The target, a DUF5675 family protein from Hymenobacter: MTKAELELRRHAPAHGGILGELFLNGTFVCYTLERVGVAIPADVYQVLLNVSPKFRKLMPLLVGPRVPAKWGVRLHCGTKPADSDACVLVGLAQLPAQPKIYKSVEAFERLMGLLIGFEAITLTVR

The starting design, a 63-residue minibinder: MEDEDDSKEEMKAIVEWLKRQLKRFGYSPETAKKKIKILVSRAKNPNDLRKLARIFYEALMKR

Modelled complex:
């Protein structure tokens, strides 16, 4: 009701990237992309919607026992693994061979629309 | 830092997000400003505005 439970279901890493799928309360939301070697550990994270100093806009911040808030790890826009420095990139479509994701800005804004009203948000990363 | 400054920054960020959504849905800047002003006037704090913003966004998606 007032809680959002996000789940990131990762695929096997390939070509420097980790493609995945994001679910909200069991319903598919979007594709994801992370970078091999810097991606956050599988864990449960608190998700805080607050202003990113770097991007100066409201964004989901990921916080966990092994990922402190000050590291600034967020869900945000990007299309290829090099665009991620531990952040989880979001998109509406994917190309596995690269890997690459598409329509990242649209995916981000839709995700924000789904999350913006929840008082508590968690992310389980598998 | 000071709670009031954080609250104003959060309110501003939510307003900017609303502006982006209304632009994406084809509203003029004048109409968007008018609609957002109504939401802000009804909100008592940033959390309240976030809840109103979600309801408003859901209505946009139904169009």
């Amino acid at each position: 009701m007032t809680k959002a439970e996000l789940e990131l279901r990762r695929h096997a890493p390939a070509h420097g990237g980790i493609l995945g799928e994001l679910f909200l309360n069991g319903t598919f939301v979007c594709y994801t992309l992370e970078r091999v070697g810097v991606a956050i550990p599988a864990d449960v994270y608190q998700v805080l919607l607050n202003v990113s100093p770097k991007f100066r806009k409201l964004m989901p911040l990921l916080v966990g026992p092994r990922v402190p808030a000050k590291w600034g790890v967020r869900l945000h826009c990007g299309t290829k693994p090099a665009d991620s420095d531990a952040c989880v990139l979001v998109g509406l479509a994917q190309l596995p061979a690269q890997p690459k994701i598409y329509k990242s800005v649209e995916a981000f804004e839709r995700l924000m629309g789904l999350l913006i009203g929840f008082e508590a948000i968690t992310l389980t990363v598998r | 830092m000071e709670d009031e400054d954080d609250s104003k920054e959060e309110m501003k960020a939510i307003v900017e997000w609303l502006k982006r959504q209304l632009k994406r849905f084809g509203y003029s800047p004048e109409t968007a400003k008018k609609k957002i002003k109504i939401l802000v006037s009804r909100a008592k704090n940033p959390n309240d505005l976030r809840k109103l913003a979600r309801i408003f966004y859901e209505a946009l998606m139904k169009r």

The site centres on a target helix, Glu106 to Ile116, and the following loop, Gly117 to Glu119, with strand residues Leu49, Val51, Lys57 and Leu58 alongside. The binder meets it with its first and third helices. Every structure and outcome here comes from a computer prediction, and none is measured. Each round tests swaps in the binder against the best design so far, the incumbent.

Round 1. With glutamate 58 to leucine, is predicted binding increased, decreased or unchanged?

Result: Essentially unchanged, so the starting design stays. The binder's Glu58 has no steady contact, and leucine only grazes target Leu114, probably burying too little surface to matter. Meanwhile, binder Arg50 trades backbone hydrogen bonds with target Ile116 and Phe118 for one with Leu49.

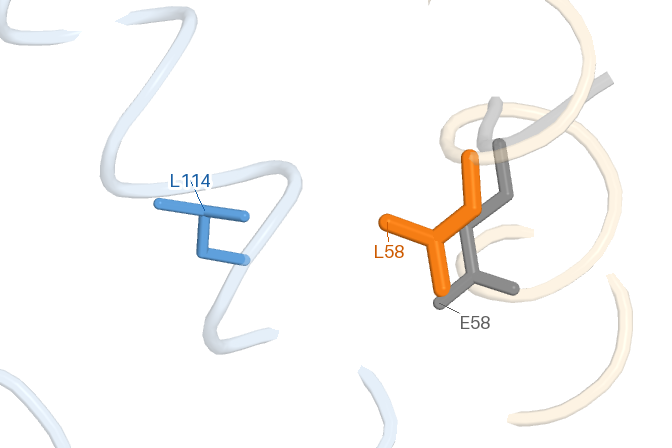
Glutamate 58 to leucine near target Leu114, with the old side chain gray, the new one orange and target residues blue. These views use one predicted model apiece and draw its polar contacts as dashes; the text follows the consensus of the predictions, so the two can differ.

Round 2. True or false: arginine 20 to glutamine with arginine 24 to asparagine boosts predicted affinity?

Result: False; it falls sharply, and the pair is dropped. In the incumbent, Arg20 forms a salt bridge with target Glu109, and Arg24 rests against the same residue. The variant cannot be placed reliably. Shorter, neutral side chains plausibly serve that acid poorly, though neither swap can be blamed alone.

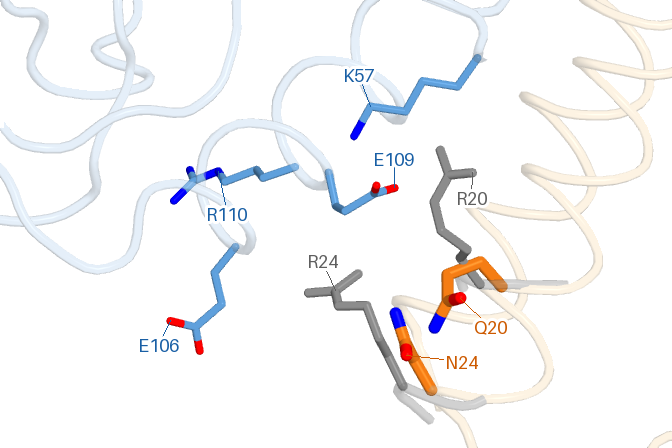
Arginine 20 to glutamine and arginine 24 to asparagine, with target Lys57, Glu106, Glu109 and Arg110.

Round 3. What does isoleucine 14 to threonine do to modelled binding?

Result: It impairs binding and is discarded. Ile14 lightly touches target Leu58 and Ile116, while threonine keeps only the touch on Ile116. A smaller, more polar residue probably fits this greasy patch less well, or gives the binder's own core less support.

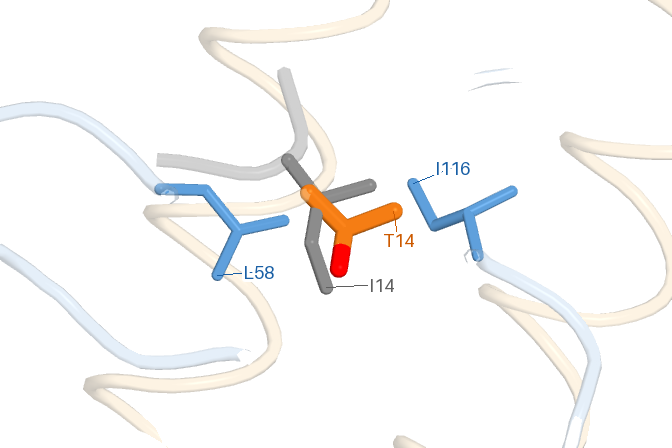
Isoleucine 14 to threonine beside target Leu58 and Ile116.

Round 4. Does alanine 53 to lysine with tyrosine 57 to glutamate compromise predicted binding?

Result: Yes, severely, and the incumbent stands. Ala53 just reaches target Ile116, and the binder's Tyr57 lies over Gly113, whose lack of a side chain lets a ring come close. The variant's position is uncertain, but putting charges against these nonpolar surfaces is a likely cost.

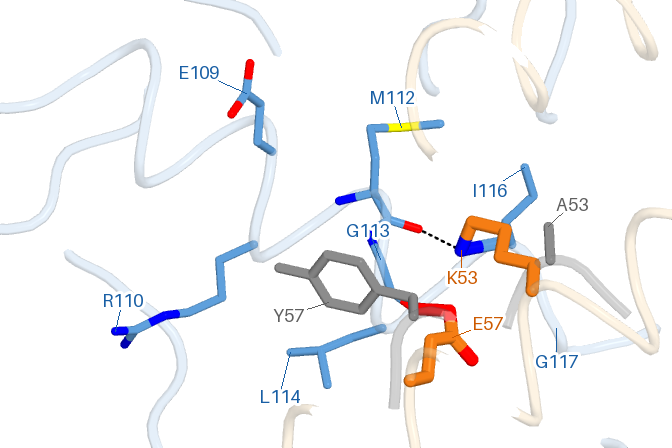
Alanine 53 to lysine and tyrosine 57 to glutamate, with target residues including Gly113 and Ile116.

Round 5. Would you expect arginine 50 to tryptophan with tyrosine 57 to aspartate to make a better or a worse binder?

Result: A much worse one in the prediction, so neither is kept. Arg50 lies against target Leu49 and Ile116 and hydrogen-bonds to the backbone of Ile116 and Phe118. Tryptophan is ill suited to copying those bonds, and aspartate removes the ring over Gly113. With no dependable arrangement to inspect, either could be responsible.

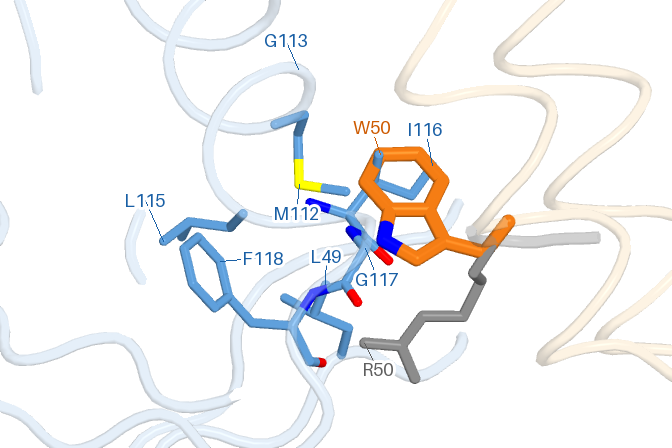
Arginine 50 to tryptophan, laid onto the earlier design's pose, with target residues including Leu49, Ile116 and Phe118.

Round 6. Does arginine 20 to asparagine with glutamine 21 to asparagine reduce computed binding?

Result: Yes, greatly, and the pair is set aside. Both original residues engage target Glu109, Arg20 by a salt bridge and Gln21 by a hydrogen bond. No trustworthy complex emerges, perhaps because the asparagines lack both reach and positive charge.

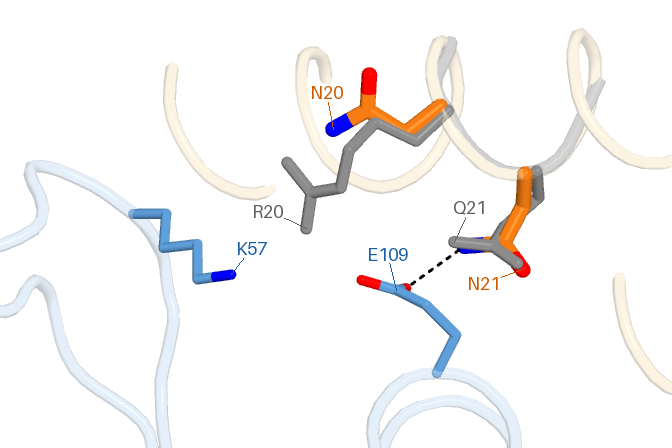
Arginine 20 and glutamine 21, each to asparagine, with target Lys57 and Glu109.

Round 7. How would you classify predicted binding after lysine 12 to aspartate with arginine 54 to glutamine: increased, decreased or unchanged?

Result: Increased, and both swaps enter the incumbent. Binder position 12 has no steady contact before or after. Gln54 keeps arginine's contacts with target Ile116 and Gly117 and adds a hydrogen bond to the Leu114 backbone, while binder Lys51 gains contact with Gly117. An amide suits the exposed carbonyls at a helix end, making Gln54 the likelier contributor, though it is not tested alone.

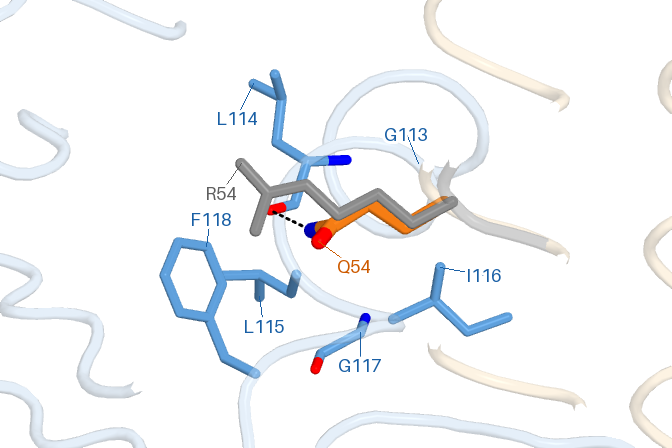
Arginine 54 to glutamine, with target residues including Leu114, Ile116 and Gly117.

Round 8. True or false: glutamate 9 to lysine with alanine 53 to tryptophan raises modelled affinity?

Result: False; it drops steeply, and the incumbent holds. Glu9 rests on target Val51, and Ala53 brushes Ile116. The variant finds no convincing placement. Tryptophan, like lysine earlier, may be too large for position 53, but the charge reversal at position 9 could also contribute.

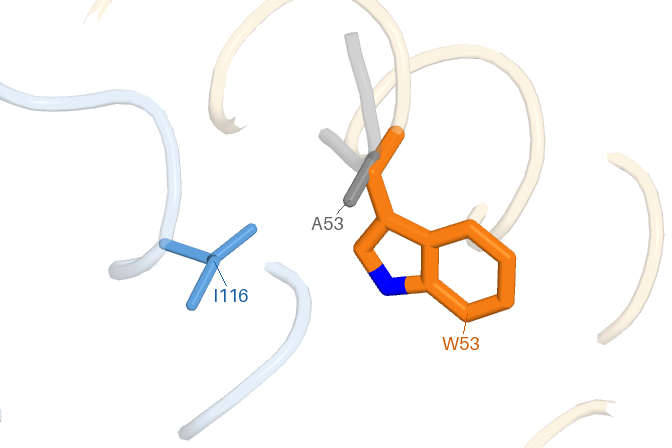
Alanine 53 to tryptophan beside target Ile116.

Round 9. What does methionine 61 to glutamate do to predicted binding?

Result: It enhances binding and is carried forward. Met61 has no steady partner, whereas glutamate forms a salt bridge with target Arg110. As this swap comes alone, the new charge pair is a natural explanation.

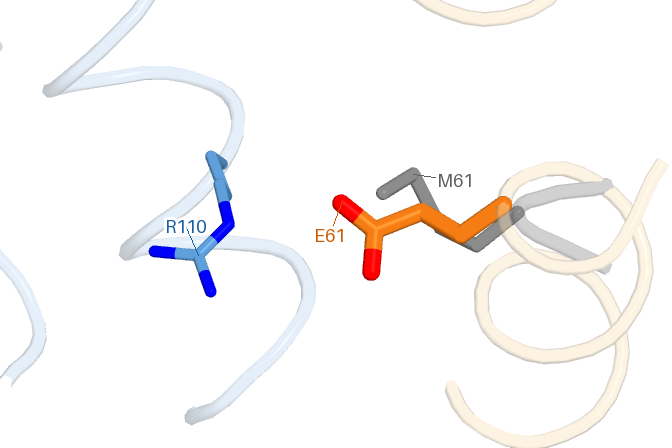
Methionine 61 to glutamate beside target Arg110.

Round 10. Does glutamate 16 to aspartate with tryptophan 17 to phenylalanine compromise computed binding?

Result: No, it is an improvement, and both are kept. Asp16 grazes target Lys57, where Glu16 had no lasting contact. Phe17 gives up tryptophan's hydrogen bond to target Glu109 but still covers Met112, Gly113 and Ile116, and binder Tyr57 gains contact with Arg110. The smaller ring may let the helices settle better, though the credit cannot be divided.

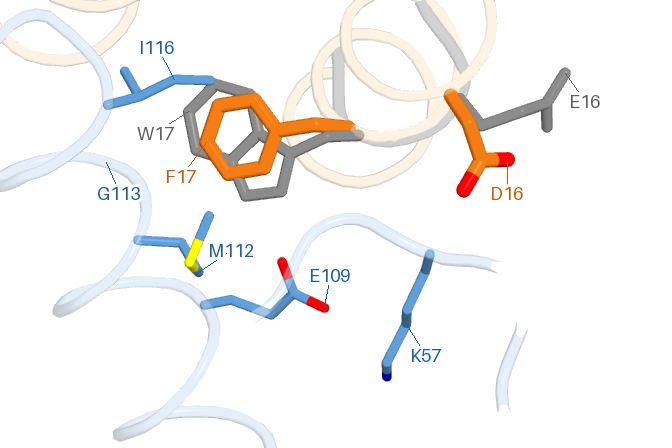
Glutamate 16 to aspartate and tryptophan 17 to phenylalanine, with target Lys57, Glu109, Met112, Gly113 and Ile116.

Round 11. Would you judge that tyrosine 57 to glutamine makes a better or a worse binder?

Result: A worse one, as modelled, so tyrosine stays. Glutamine still meets target Gly113 but loses Arg110, and a new salt bridge from binder Arg24 to target Glu106 does not compensate. The broad ring seems to matter, which also fits the losses in the rounds that put an acid here.

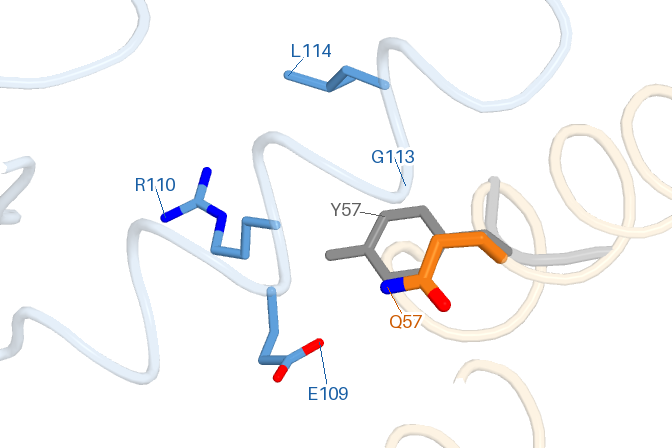
Tyrosine 57 to glutamine, with target Glu109, Arg110, Gly113 and Leu114.

Round 12. Does asparagine 47 to leucine reduce predicted binding?

Result: No, binding holds about level, and the incumbent remains. Leucine leans on target Glu119, where asparagine had no steady contact, but binder Tyr57 and Glu61 lose their packing against Arg110. Binder Arg50, by now bonded to the target's Leu49 backbone, switches back to Ile116 and Phe118. The gains and losses may cancel.

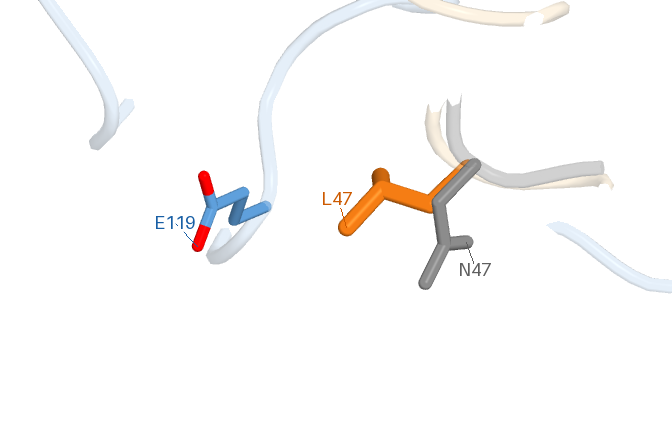
Asparagine 47 to leucine beside target Glu119.

Round 13. With arginine 20 to lysine, does computed binding increase, decrease or stay unchanged?

Result: It decreases dramatically, and arginine stays. Lysine loses the packing and salt bridge with target Glu109 and sits near the like-charged target Lys57. Binder Gln21 gains a bond to the Glu109 backbone, while Glu61 loses packing against Arg110. Positive charge alone appears insufficient; arginine's reach and forked tip probably matter, consistent with both earlier rounds that replace it.

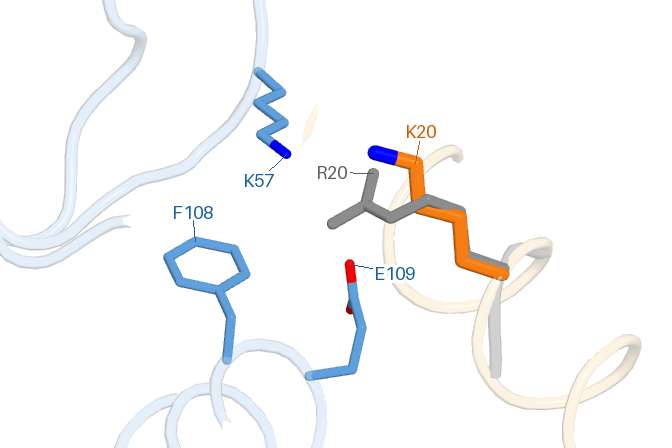
Arginine 20 to lysine, with target Lys57, Phe108 and Glu109.

Round 14. True or false: lysine 33 to glutamate with alanine 59 to leucine lifts predicted affinity?

Result: False; it stays about level, and neither is adopted. Position 33, on the binder's second helix, and position 59, on its third, make no steady target contact in either form.

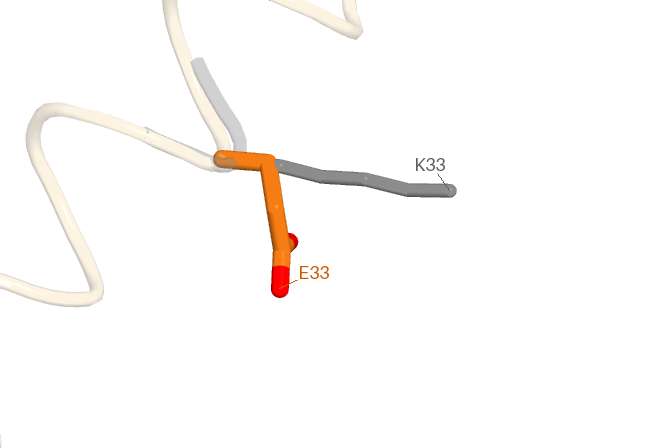
Lysine 33 to glutamate, with no target residue close enough to draw.

Round 15. What does glutamine 21 to glutamate with arginine 50 to glycine do to modelled binding?

Result: It impairs binding heavily, and the pair is dropped. Gln21 hydrogen-bonds to target Glu109, which an acid could repel. Glycine removes the side chain that bonds to the target's Leu49 backbone and lies against Leu58 and Ile116, and it may loosen the helix. The variant's placement is unreliable, so both explanations remain conjecture.

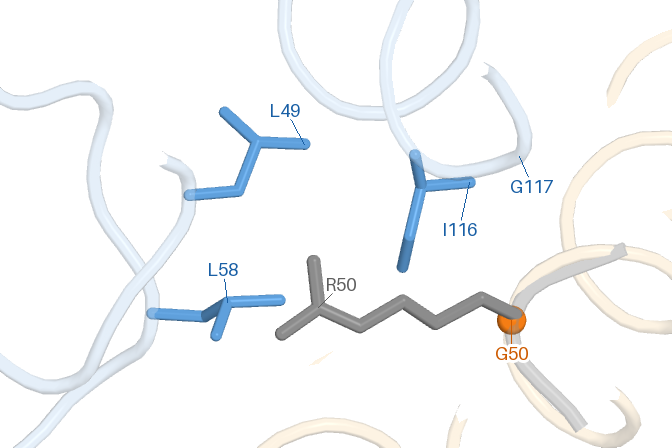
Arginine 50 to glycine, laid onto the earlier design's pose, with target Leu49, Leu58, Ile116 and Gly117.

Round 16. Does asparagine 47 to leucine with lysine 51 to arginine compromise predicted binding?

Result: No, it roughly matches the incumbent, which stays. Leu47 again reaches target Glu119, and binder Arg50 again switches backbone partners. Arg51 preserves lysine's salt bridge with Glu119 while packing against Gly117 instead, so either positive residue seems to serve.

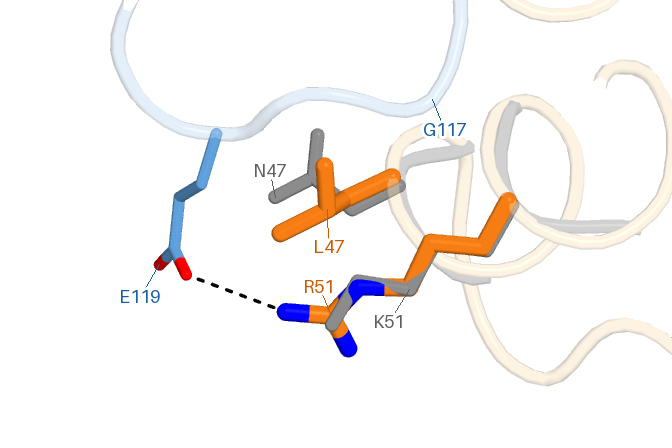
Asparagine 47 to leucine and lysine 51 to arginine, with target Gly117 and Glu119.

Round 17. Would you expect arginine 63 to glutamine to give a better or a worse binder?

Result: Neither; predicted binding stays comparable, and the swap is not kept. This residue ends the binder chain and has no steady target contact either way.

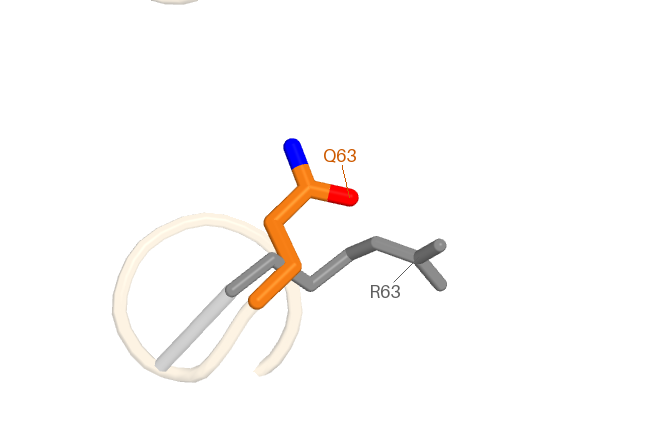
Arginine 63 to glutamine, with no target residue near enough to show.

The best design overall is the incumbent from round 10, carrying Asp12, Asp16, Phe17, Gln54 and Glu61. Its interface is modelled confidently, and its predicted binding is far better than the starting design's.

Its sequence: MEDEDDSKEEMDAIVDFLKRQLKRFGYSPETAKKKIKILVSRAKNPNDLRKLAQIFYEALEKR

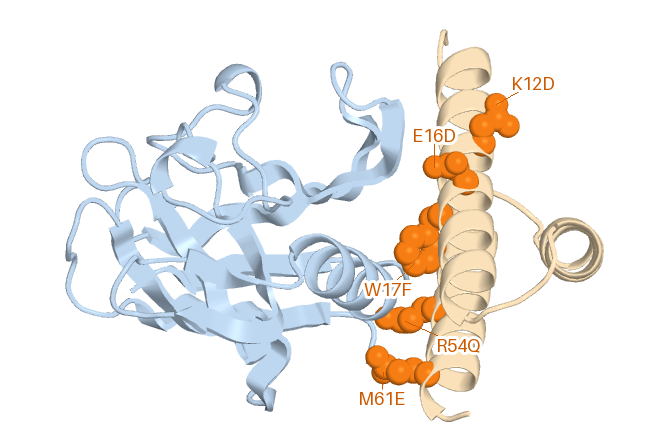
The final complex, with the target pale blue, the binder pale orange and side chains that differ from the start as orange spheres.

So what does this target want? The predictions favor nonpolar cover over its Met112, Gly113 and Ile116, supplied by binder Phe17 and Tyr57, with isoleucine at 14 and a small residue at 53. Binder Glu9 and Ala13 add contacts with target Val51 and Leu58.

Around that patch, they favor matched charges: arginine specifically at binder position 20 for target Glu109, supported by Gln21 and Arg24; glutamate at 61 for target Arg110; and lysine or arginine at 51 for target Glu119. Binder Arg50 and Gln54 provide hydrogen bonds to the target's backbone.

The clearest things to avoid are lysine at binder position 20, threonine at 14 and giving up the ring at 57. Bulk at 53 and replacing Gln21 or Arg50 also look risky, though that evidence comes only from paired swaps. Adding leucine at the rim, at 47 or 58, brings no predicted gain.